Tuning a nanobody against an oxidoreductase from Magnetospirillum gryphiswaldense

The surface this nanobody covered on the oxidoreductase had two distinct parts: a loop rich in prolines and aromatic residues, and a neighbouring stretch of helix and loop dotted with acidic side chains. Every statement about binding came from a predicted interface, with structures and outcomes alike computed rather than measured.

Target: MSRVRLFMAASVDGYIATADGCLDWLEPYDGSDFGYDRLMAEVEVVVVGRTTFDLIAGFPAWPYPGKRVVVLTHRPLLSPPAGVECHAGDVAALTERLRRQCSADIFIDGGAQTVRAFLDADLIDHLDLFTIPILLGQGIPRFLPSRRRTSLRLADSETMAQGVVRSTYLRP

Starting nanobody: EVKLVESGGGLVQPGGSLRLSCAASGSTFSIYAMGWYRQTPGKQRDLVADIFTDGITNYGDSVKGRFTISRDNTKNTVYLQMNSLKPEDTAVYYCYGMKRGFRAYWGQGTQVTVSS

Here is the predicted structure of the unmutated complex.
């Protein structure tokens, strides 16, 4: 069964970026790739929201070579790149379709509204969370407010270089 | 912070060859792609070539078959071998690097001029 996965770094106080979206605070901690290459080797499909797609479409290098990309949007892409498709329905229907179509994992790579949609629908199977040893004080939260509590089971944790801690959470 | 330094540009006759280098220094571990864009005056930057850590390469249509990108992971350096150069290849060539977390870095550019 394809796993639906998150892979996110945040400060000790729970922020993924400064309020203005700056990531300069991560630069001292780039001594490890956090296992991203292993993640991508296990992933067949990436799901992103429309705002994230619009951002990465302007990048000099496409971040998901060789992967299917599903963009959550009510407005269809008129000329989508090869391997890019849209989905306008709910995320549970998307997930059920992708699990039937795919043998490898599904990576939810944001934005924050997309992550919340999957969490609210109880669709996340595997969370790799990286705690960076810094307090940002304020910023963009890793998880937006949710209407529900979601229980998780710690499957593994690892102290990494420069005081980074990885925690892998699964379904109870 | 990542710093990118290009070298190897210059003047060459049509049909000639050049090899560009781009060395990355600083926090380079999470760079997943490096490559080259070029820009002629008054135009937007166009993709020339890039290479990913897993070896996937991409080329702009106008340079396919003439240019080859390669990477030396031990030196965090990419190379662009430019063969069969044409006057329309004249441009400033900008190295770039992409880090995870949607972070892009650009070099200051190196001039390539193809002229008799």
């Amino acid at each position: 069964m394809s796993r639906v996965r998150l892979f996110m770094a945040a400060s000790v106080d729970g922020y993924i970026a400064t309020a203005d979206g700056c990531l300069d605070w991560l630069e001292p901690y780039d001594g490890s790739d956090f296992g991203y290459d292993r993640l991508m080797a296990e992933v067949e499909v990436v799901v992103v929201g429309r705002t994230t797609f619009d951002l990465i479409a302007g990048f000099p290098a496409w971040p998901y070579p060789g992967k299917r990309v599903v963009v959550l949007t009510h407005r269809p892409l008129l000329s989508p790149p090869a391997g890019v498709e849209c989905h306008a329905g709910d995320v549970a229907a998307l997930t059920e379709r992708l699990r039937r179509q795919c043998s490898a994992d599904i990576f939810i790579d944001g934005g924050a509204q997309t992550v919340r949609a999957f969490l609210d629908a109880d669709l996340i199977d595997h969370l790799d969370l990286f705690t960076i040893p810094i307090l940002l004080g304020q910023g963009i939260p890793r998880f937006l407010p949710s209407r529900r509590r979601t229980s998780l089971r710690l499957a593994d944790s690892e102290t990494m270089a420069q005081g980074v801690v990885r925690s892998t959470y699964l379904r109870p | 912070e990542v710093k990118l330094v290009e070298s190897g540009g210059g003047l060459v006759q049509p049909g000639g060859s050049l090899r560009l280098s781009c060395a990355a220094s600083g926090s380079t571990f999470s760079i997943y792609a490096m490559g080259w864009y070029r820009q002629t005056p008054g135009k937007q930057r166009d993709l020339v070539a890039d290479i990913f850590t897993d070896g996937i390469t991409n080329y702009g249509d106008s340079v396919k078959g003439r240019f080859t990108i390669s990477r030396d992971n031990t030196k965090n350096t990419v190379y662009l071998q430019m063969n069969s150069l044409k006057p329309e290849d004249t441009a400033v060539y900008y190295c770039y690097g992409m880090k995870r977390g949607f972070r892009a870095y650009w070099g200051q550019g190196t001039q390539v001029t193809v002229s008799s």

Numbering is sequential along each chain and follows no antibody scheme. Each trial was built on and compared with the reference, meaning the best design up to that point.

1. Y96V was flagged as probably looser than the reference. The binder's Tyr96, at the base of CDR3, had rested against target Pro60 and Ala61. With valine, the complex could not be modelled reliably, so there were no new contacts to read. A short, branched side chain may have failed to reach the loop.

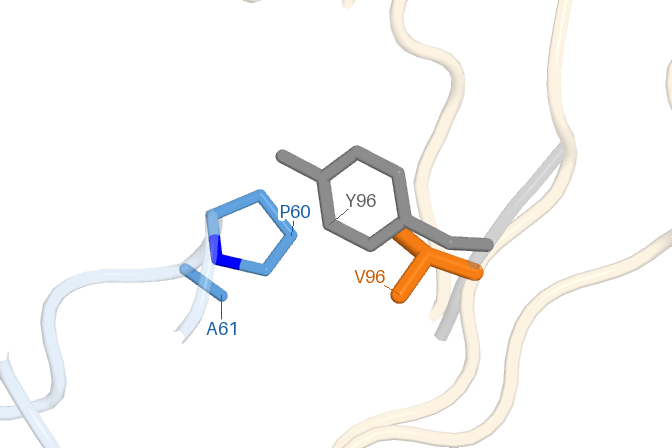
Y96V beside target Pro60 and Ala61, with the old side chain gray, the new one orange and target residues blue. Here and below, any dashes link polar atoms that lie close in one sampled model; only those that persist from model to model count as bonds in the text.

2. In the computational screen, D50E with Y96I was predicted to weaken binding. The binder's Asp50 in CDR2 had only grazed target Pro60 and Ala61, where Tyr96 packed. No trustworthy binding arrangement emerged. Losing the ring again was a plausible cause, but the two mutations could not be separated.

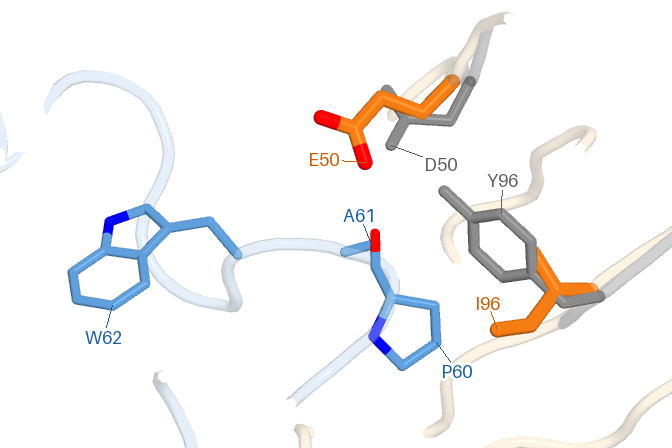
Y96I and D50E laid onto the earlier design's pose, with target Pro60, Ala61 and Trp62.

3. Basically, F29W pushed predicted binding neither up nor down, and the reference stayed. In CDR1, phenylalanine had lain against target Gly31, Ser32 and Asp33, while tryptophan lay against Asp30 and Gly31. This polar stretch apparently offered a larger ring little extra to bury.

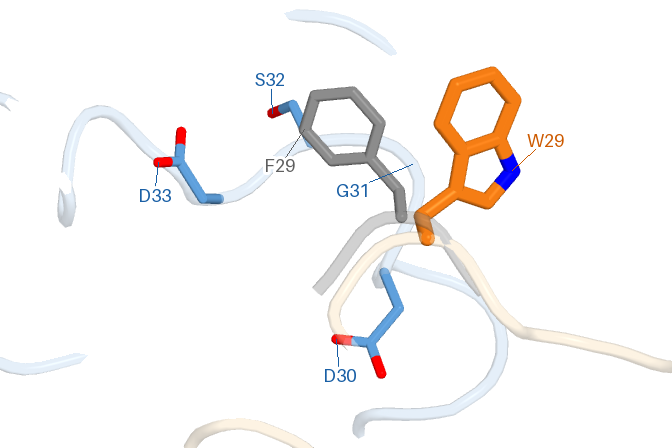
F29W with target Asp30, Gly31, Ser32 and Asp33.

4. Given Y96M and F102H, the binder was expected to bind the target worse. Its Tyr96 had covered target Pro60 and Ala61, and its Phe102 in CDR3 had sat on the greasy patch of target Leu55, Ile56 and Phe59. The variant's placement was uncertain. Either the missing tyrosine ring or a polar histidine on that patch could have been responsible.

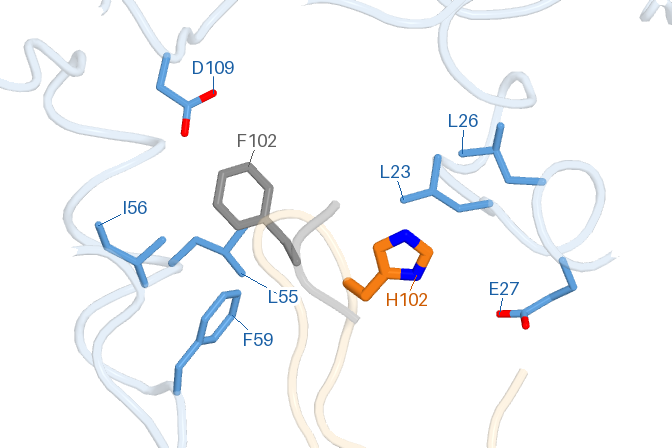
F102H laid onto the earlier design's pose, with target residues including Leu23, Leu55, Ile56 and Phe59.

5. Under M98F, modelled affinity went down. The binder's Met98 in CDR3 had fitted against target Phe59, Pro60 and Ala61, and the variant gave no dependable complex. Flexible methionine may have followed a contour that a rigid ring could not.

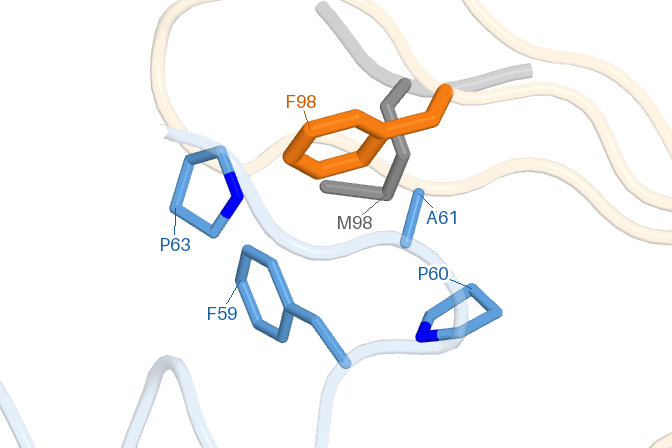
M98F with target Phe59, Pro60, Ala61 and Pro63.

6. The G101T variant was predicted to bind more strongly and became the reference. Glycine in CDR3 had hardly reached target Leu23, whereas threonine packed against target Leu26 and hydrogen-bonded to Glu27. Its methyl and hydroxyl seemed well matched to a leucine beside an acid. Elsewhere, binder Ser30 gained a hydrogen bond to target Asp30, and binder Phe102 reached Leu23. The binder's Glu1 and Arg103 lost their bonds to target Glu27, and its Met98 left Ala61.

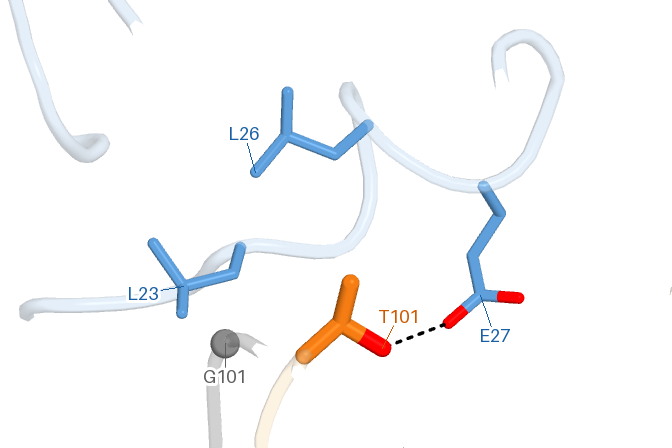
G101T with target Leu23, Leu26 and Glu27.

7. F52Y was flagged as far tighter in the prediction and was carried forward. The CDR2 ring kept its packing against target Trp62 and Pro65 and added a hydrogen bond to the Trp62 backbone. The likely lesson was that a hydroxyl on an already seated ring could collect a polar contact without giving up any packing.

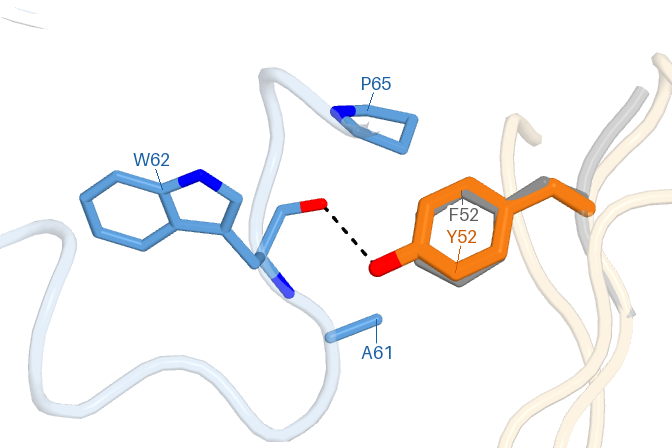
F52Y with target Ala61, Trp62 and Pro65.

8. Y32M with R103Y was predicted to weaken binding greatly. In the reference, Tyr32 of CDR1 hydrogen-bonded to the target's Ala61 backbone and packed against Ala61 and Pro63; methionine held no lasting contact. In CDR3, Arg103 had only brushed target Glu27, while tyrosine lay against Leu23, Asp24 and Glu27 and bonded to the Asp24 backbone. Binder Phe29 also lost its hold on target Asp30 and Gly31. The new contacts evidently did not make up for the losses.

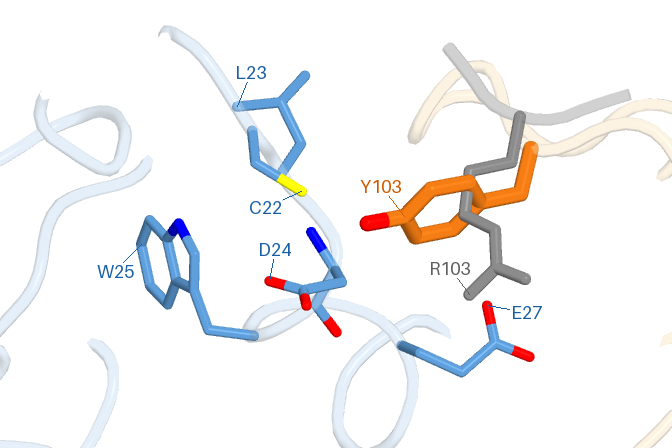
R103Y with target Cys22, Leu23, Asp24, Trp25 and Glu27.

9. I56Y with R103W pushed computed binding downward. Binder position 56 in CDR2 touched target Pro65 with either side chain, and Trp103 traded arginine's faint contact with target Glu27 for packing against Asp24. These contacts did not explain the decline.

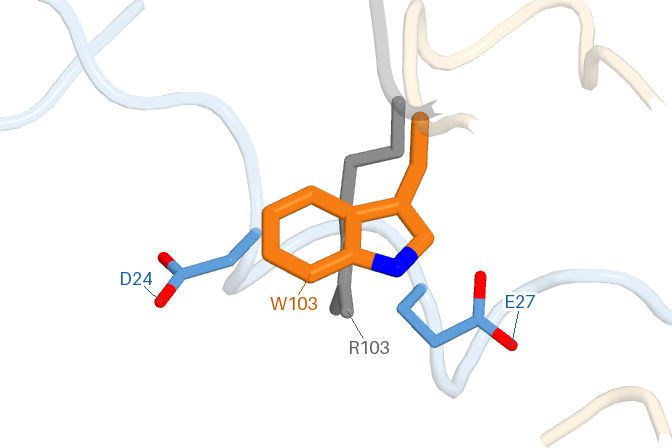
R103W with target Asp24 and Glu27.

10. Given Y52W and Y105F, the binder was expected to bind far worse. Its Trp52 kept the packing and the backbone bond to target Trp62, and even added Ala61. In CDR3, Phe105 lacked the hydroxyl that had bonded to target Glu27 and made no stable contact. Binder Arg103 regained its salt bridge to Glu27, while Phe102 left target Leu55. The lost hydroxyl and the bulkier indole were both possible causes.

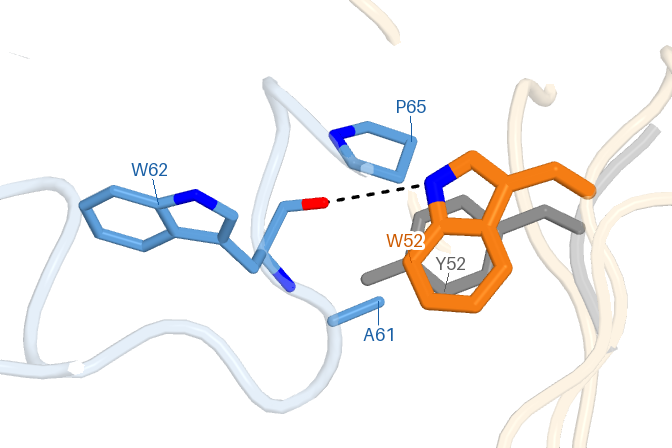
Y52W with target Ala61, Trp62 and Pro65.

11. Under Y32T, predicted affinity fell sharply. Threonine kept neither the bond to the target's Ala61 backbone nor the packing against Ala61 and Pro63, presumably because it was too short. CDR3 shifted too: Met98 and Phe102 picked up target Pro63, but Met98 left Pro60 and Thr101 lost its bond to Glu27. That suggested Tyr32 helped position the wider interface.

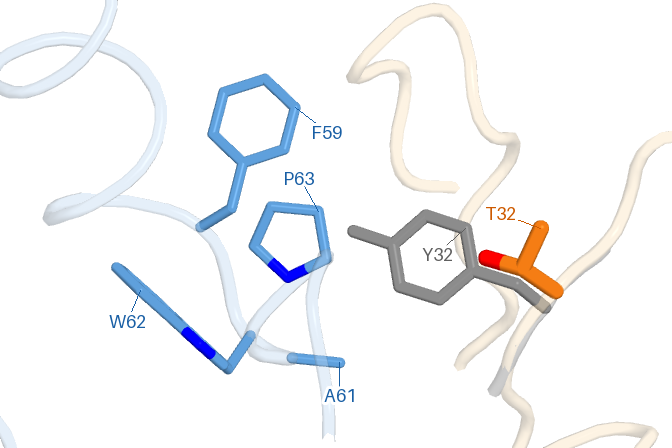
Y32T with target Phe59, Ala61, Trp62 and Pro63.

12. The Y32H variant was predicted to bind less strongly. Histidine only skimmed target Pro63 and Pro65 and made no bond to Ala61. Again binder Met98 left target Pro60, and binder Thr101 lost its bond to Glu27. The drop was milder than with threonine, so a smaller ring may have been a partial substitute.

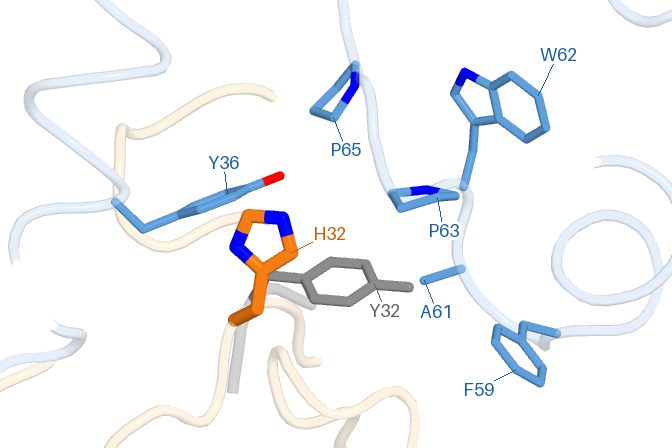
Y32H with target residues including Ala61, Pro63 and Pro65.

13. F29A with M34R was flagged as probably tighter, and both CDR1 mutations joined the reference. Ala29 gave up the ring's packing against target Asp30 and Gly31 but kept a hydrogen bond from its own backbone to Asp30. Binder position 34 had no consistent target contact before or after, while Thr101 gained packing against target Leu23. The contacts left the improvement largely unexplained, and neither mutation could be credited alone.

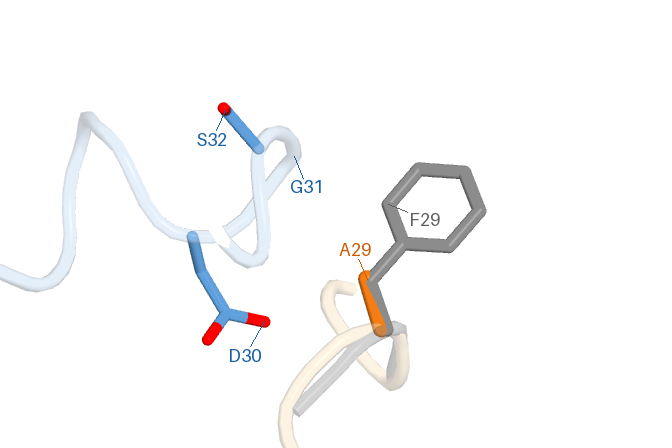
F29A with target Asp30, Gly31 and Ser32.

14. In the screen, T28K was predicted to leave binding about unchanged, and it was not kept. Threonine in CDR1 had just grazed target Asp30, and lysine found no regular partner. Binder Ala29 lost its bond to Asp30 and Thr101 left target Leu23, at no evident cost. Merely placing a positive charge near acids seemed insufficient.

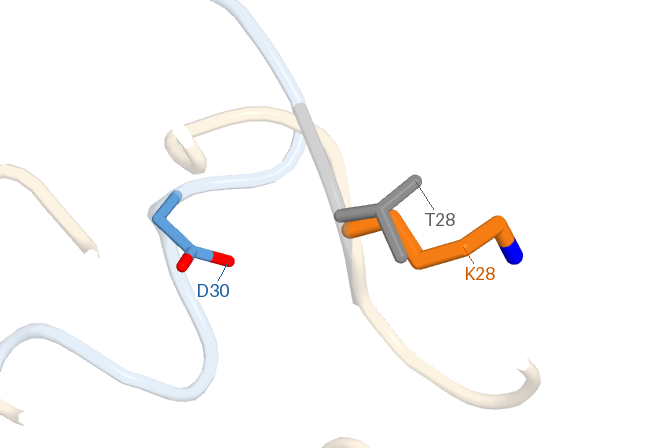
T28K with target Asp30.

15. Basically, S30P pushed modelled binding downward. The binder's Ser30 had hydrogen-bonded to target Asp30, while proline made no lasting contact, and neighbouring Ser27 and Ala29 also lost contacts with that acid. Binder Tyr32 moved its hydrogen bond from the backbone of target Ala61 to that of Pro63. Besides removing a hydroxyl, proline may have reshaped CDR1.

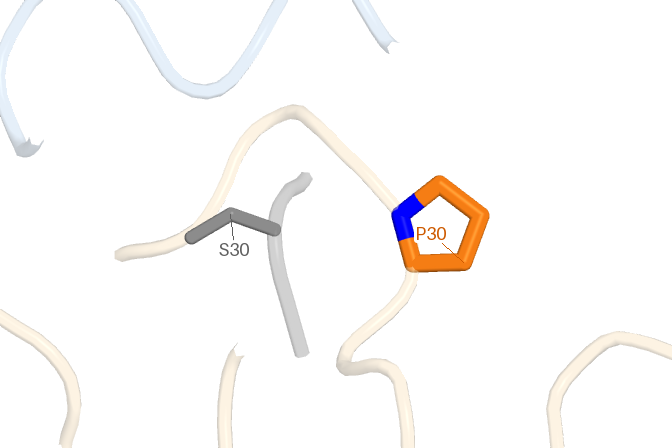
S30P with the old binder laid onto the new pose and no target residue near enough to draw.

16. Given S30Y and T53K, the binder was expected to bind better, and this became the reference. Its Tyr30 replaced serine's bond to target Asp30 with packing there, and hydrogen-bonded to the backbones of target Leu26 and Tyr29. In CDR2, Thr53 had scarcely met target Asp37, whereas lysine formed a salt bridge with it. Binder Ser27, Ala29 and Lys99 each lost a contact with Asp30. Both longer side chains plausibly helped, but their shares were unknown.

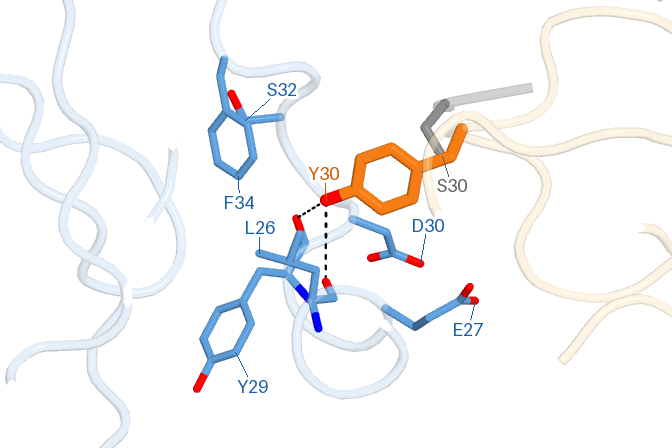
S30Y with target residues including Leu26, Tyr29 and Asp30.

17. Under Y32M with T101V, computed affinity dropped steeply. Binder Met32 touched target Pro63 and Pro65 but made no bond to Ala61. Val101, similar to threonine in shape but lacking its hydroxyl, lost target Glu27 and Leu26 and only brushed Leu23. Binder Tyr30 also lost its bonds to the target backbone. Missing hydrogen bonds were a likely cause, though neither mutation was tested alone.

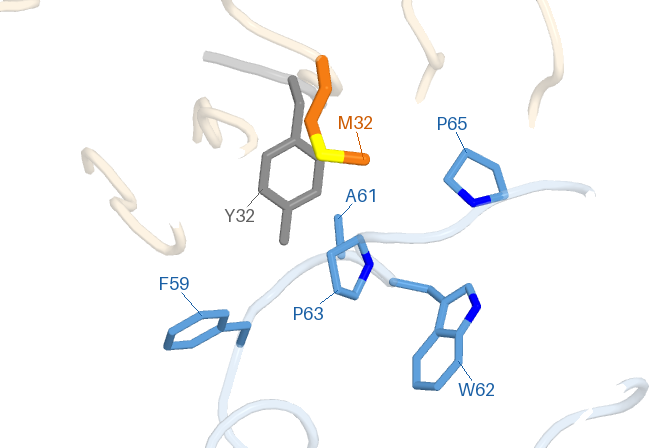
Y32M with target Phe59, Ala61, Trp62, Pro63 and Pro65.

The best design overall came from trial 16 and carried F29A, S30Y, M34R, F52Y, T53K and G101T. It was predicted to bind far better than the start, with a confidently modelled interface.

Final nanobody: EVKLVESGGGLVQPGGSLRLSCAASGSTAYIYARGWYRQTPGKQRDLVADIYKDGITNYGDSVKGRFTISRDNTKNTVYLQMNSLKPEDTAVYYCYGMKRTFRAYWGQGTQVTVSS

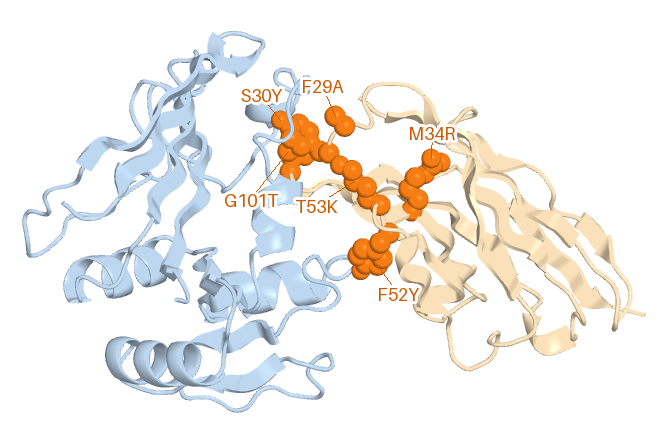
The final complex, with the target pale blue, the binder pale orange and side chains that differ from the start as orange spheres.

On the target's proline-rich loop, the predictions favored tyrosines that both packed and bonded to backbone: binder Tyr32 at Ala61 and Tyr52 at Trp62. Framework Tyr37, never varied, did the same at target Pro60. They also favored keeping the binder's aromatic Tyr96 and flexible Met98 on that loop and, less certainly, hydrophobic Phe102 against target Leu23, Leu55 and Phe59.

On the acidic side, they favored polar groups that reached a specific partner: binder Thr101 at target Glu27 and, as a pair, binder Tyr30 at the backbone of Leu26 and Tyr29 and Lys53 at target Asp37. Binder position 29 did not need a large ring. The changes to avoid were replacing Tyr32 or Tyr96, or putting phenylalanine at 98 or proline at 30. Aromatics at 103 and hydroxyl removal at 101 or 105 also looked unfavorable, though they were only tried alongside other mutations.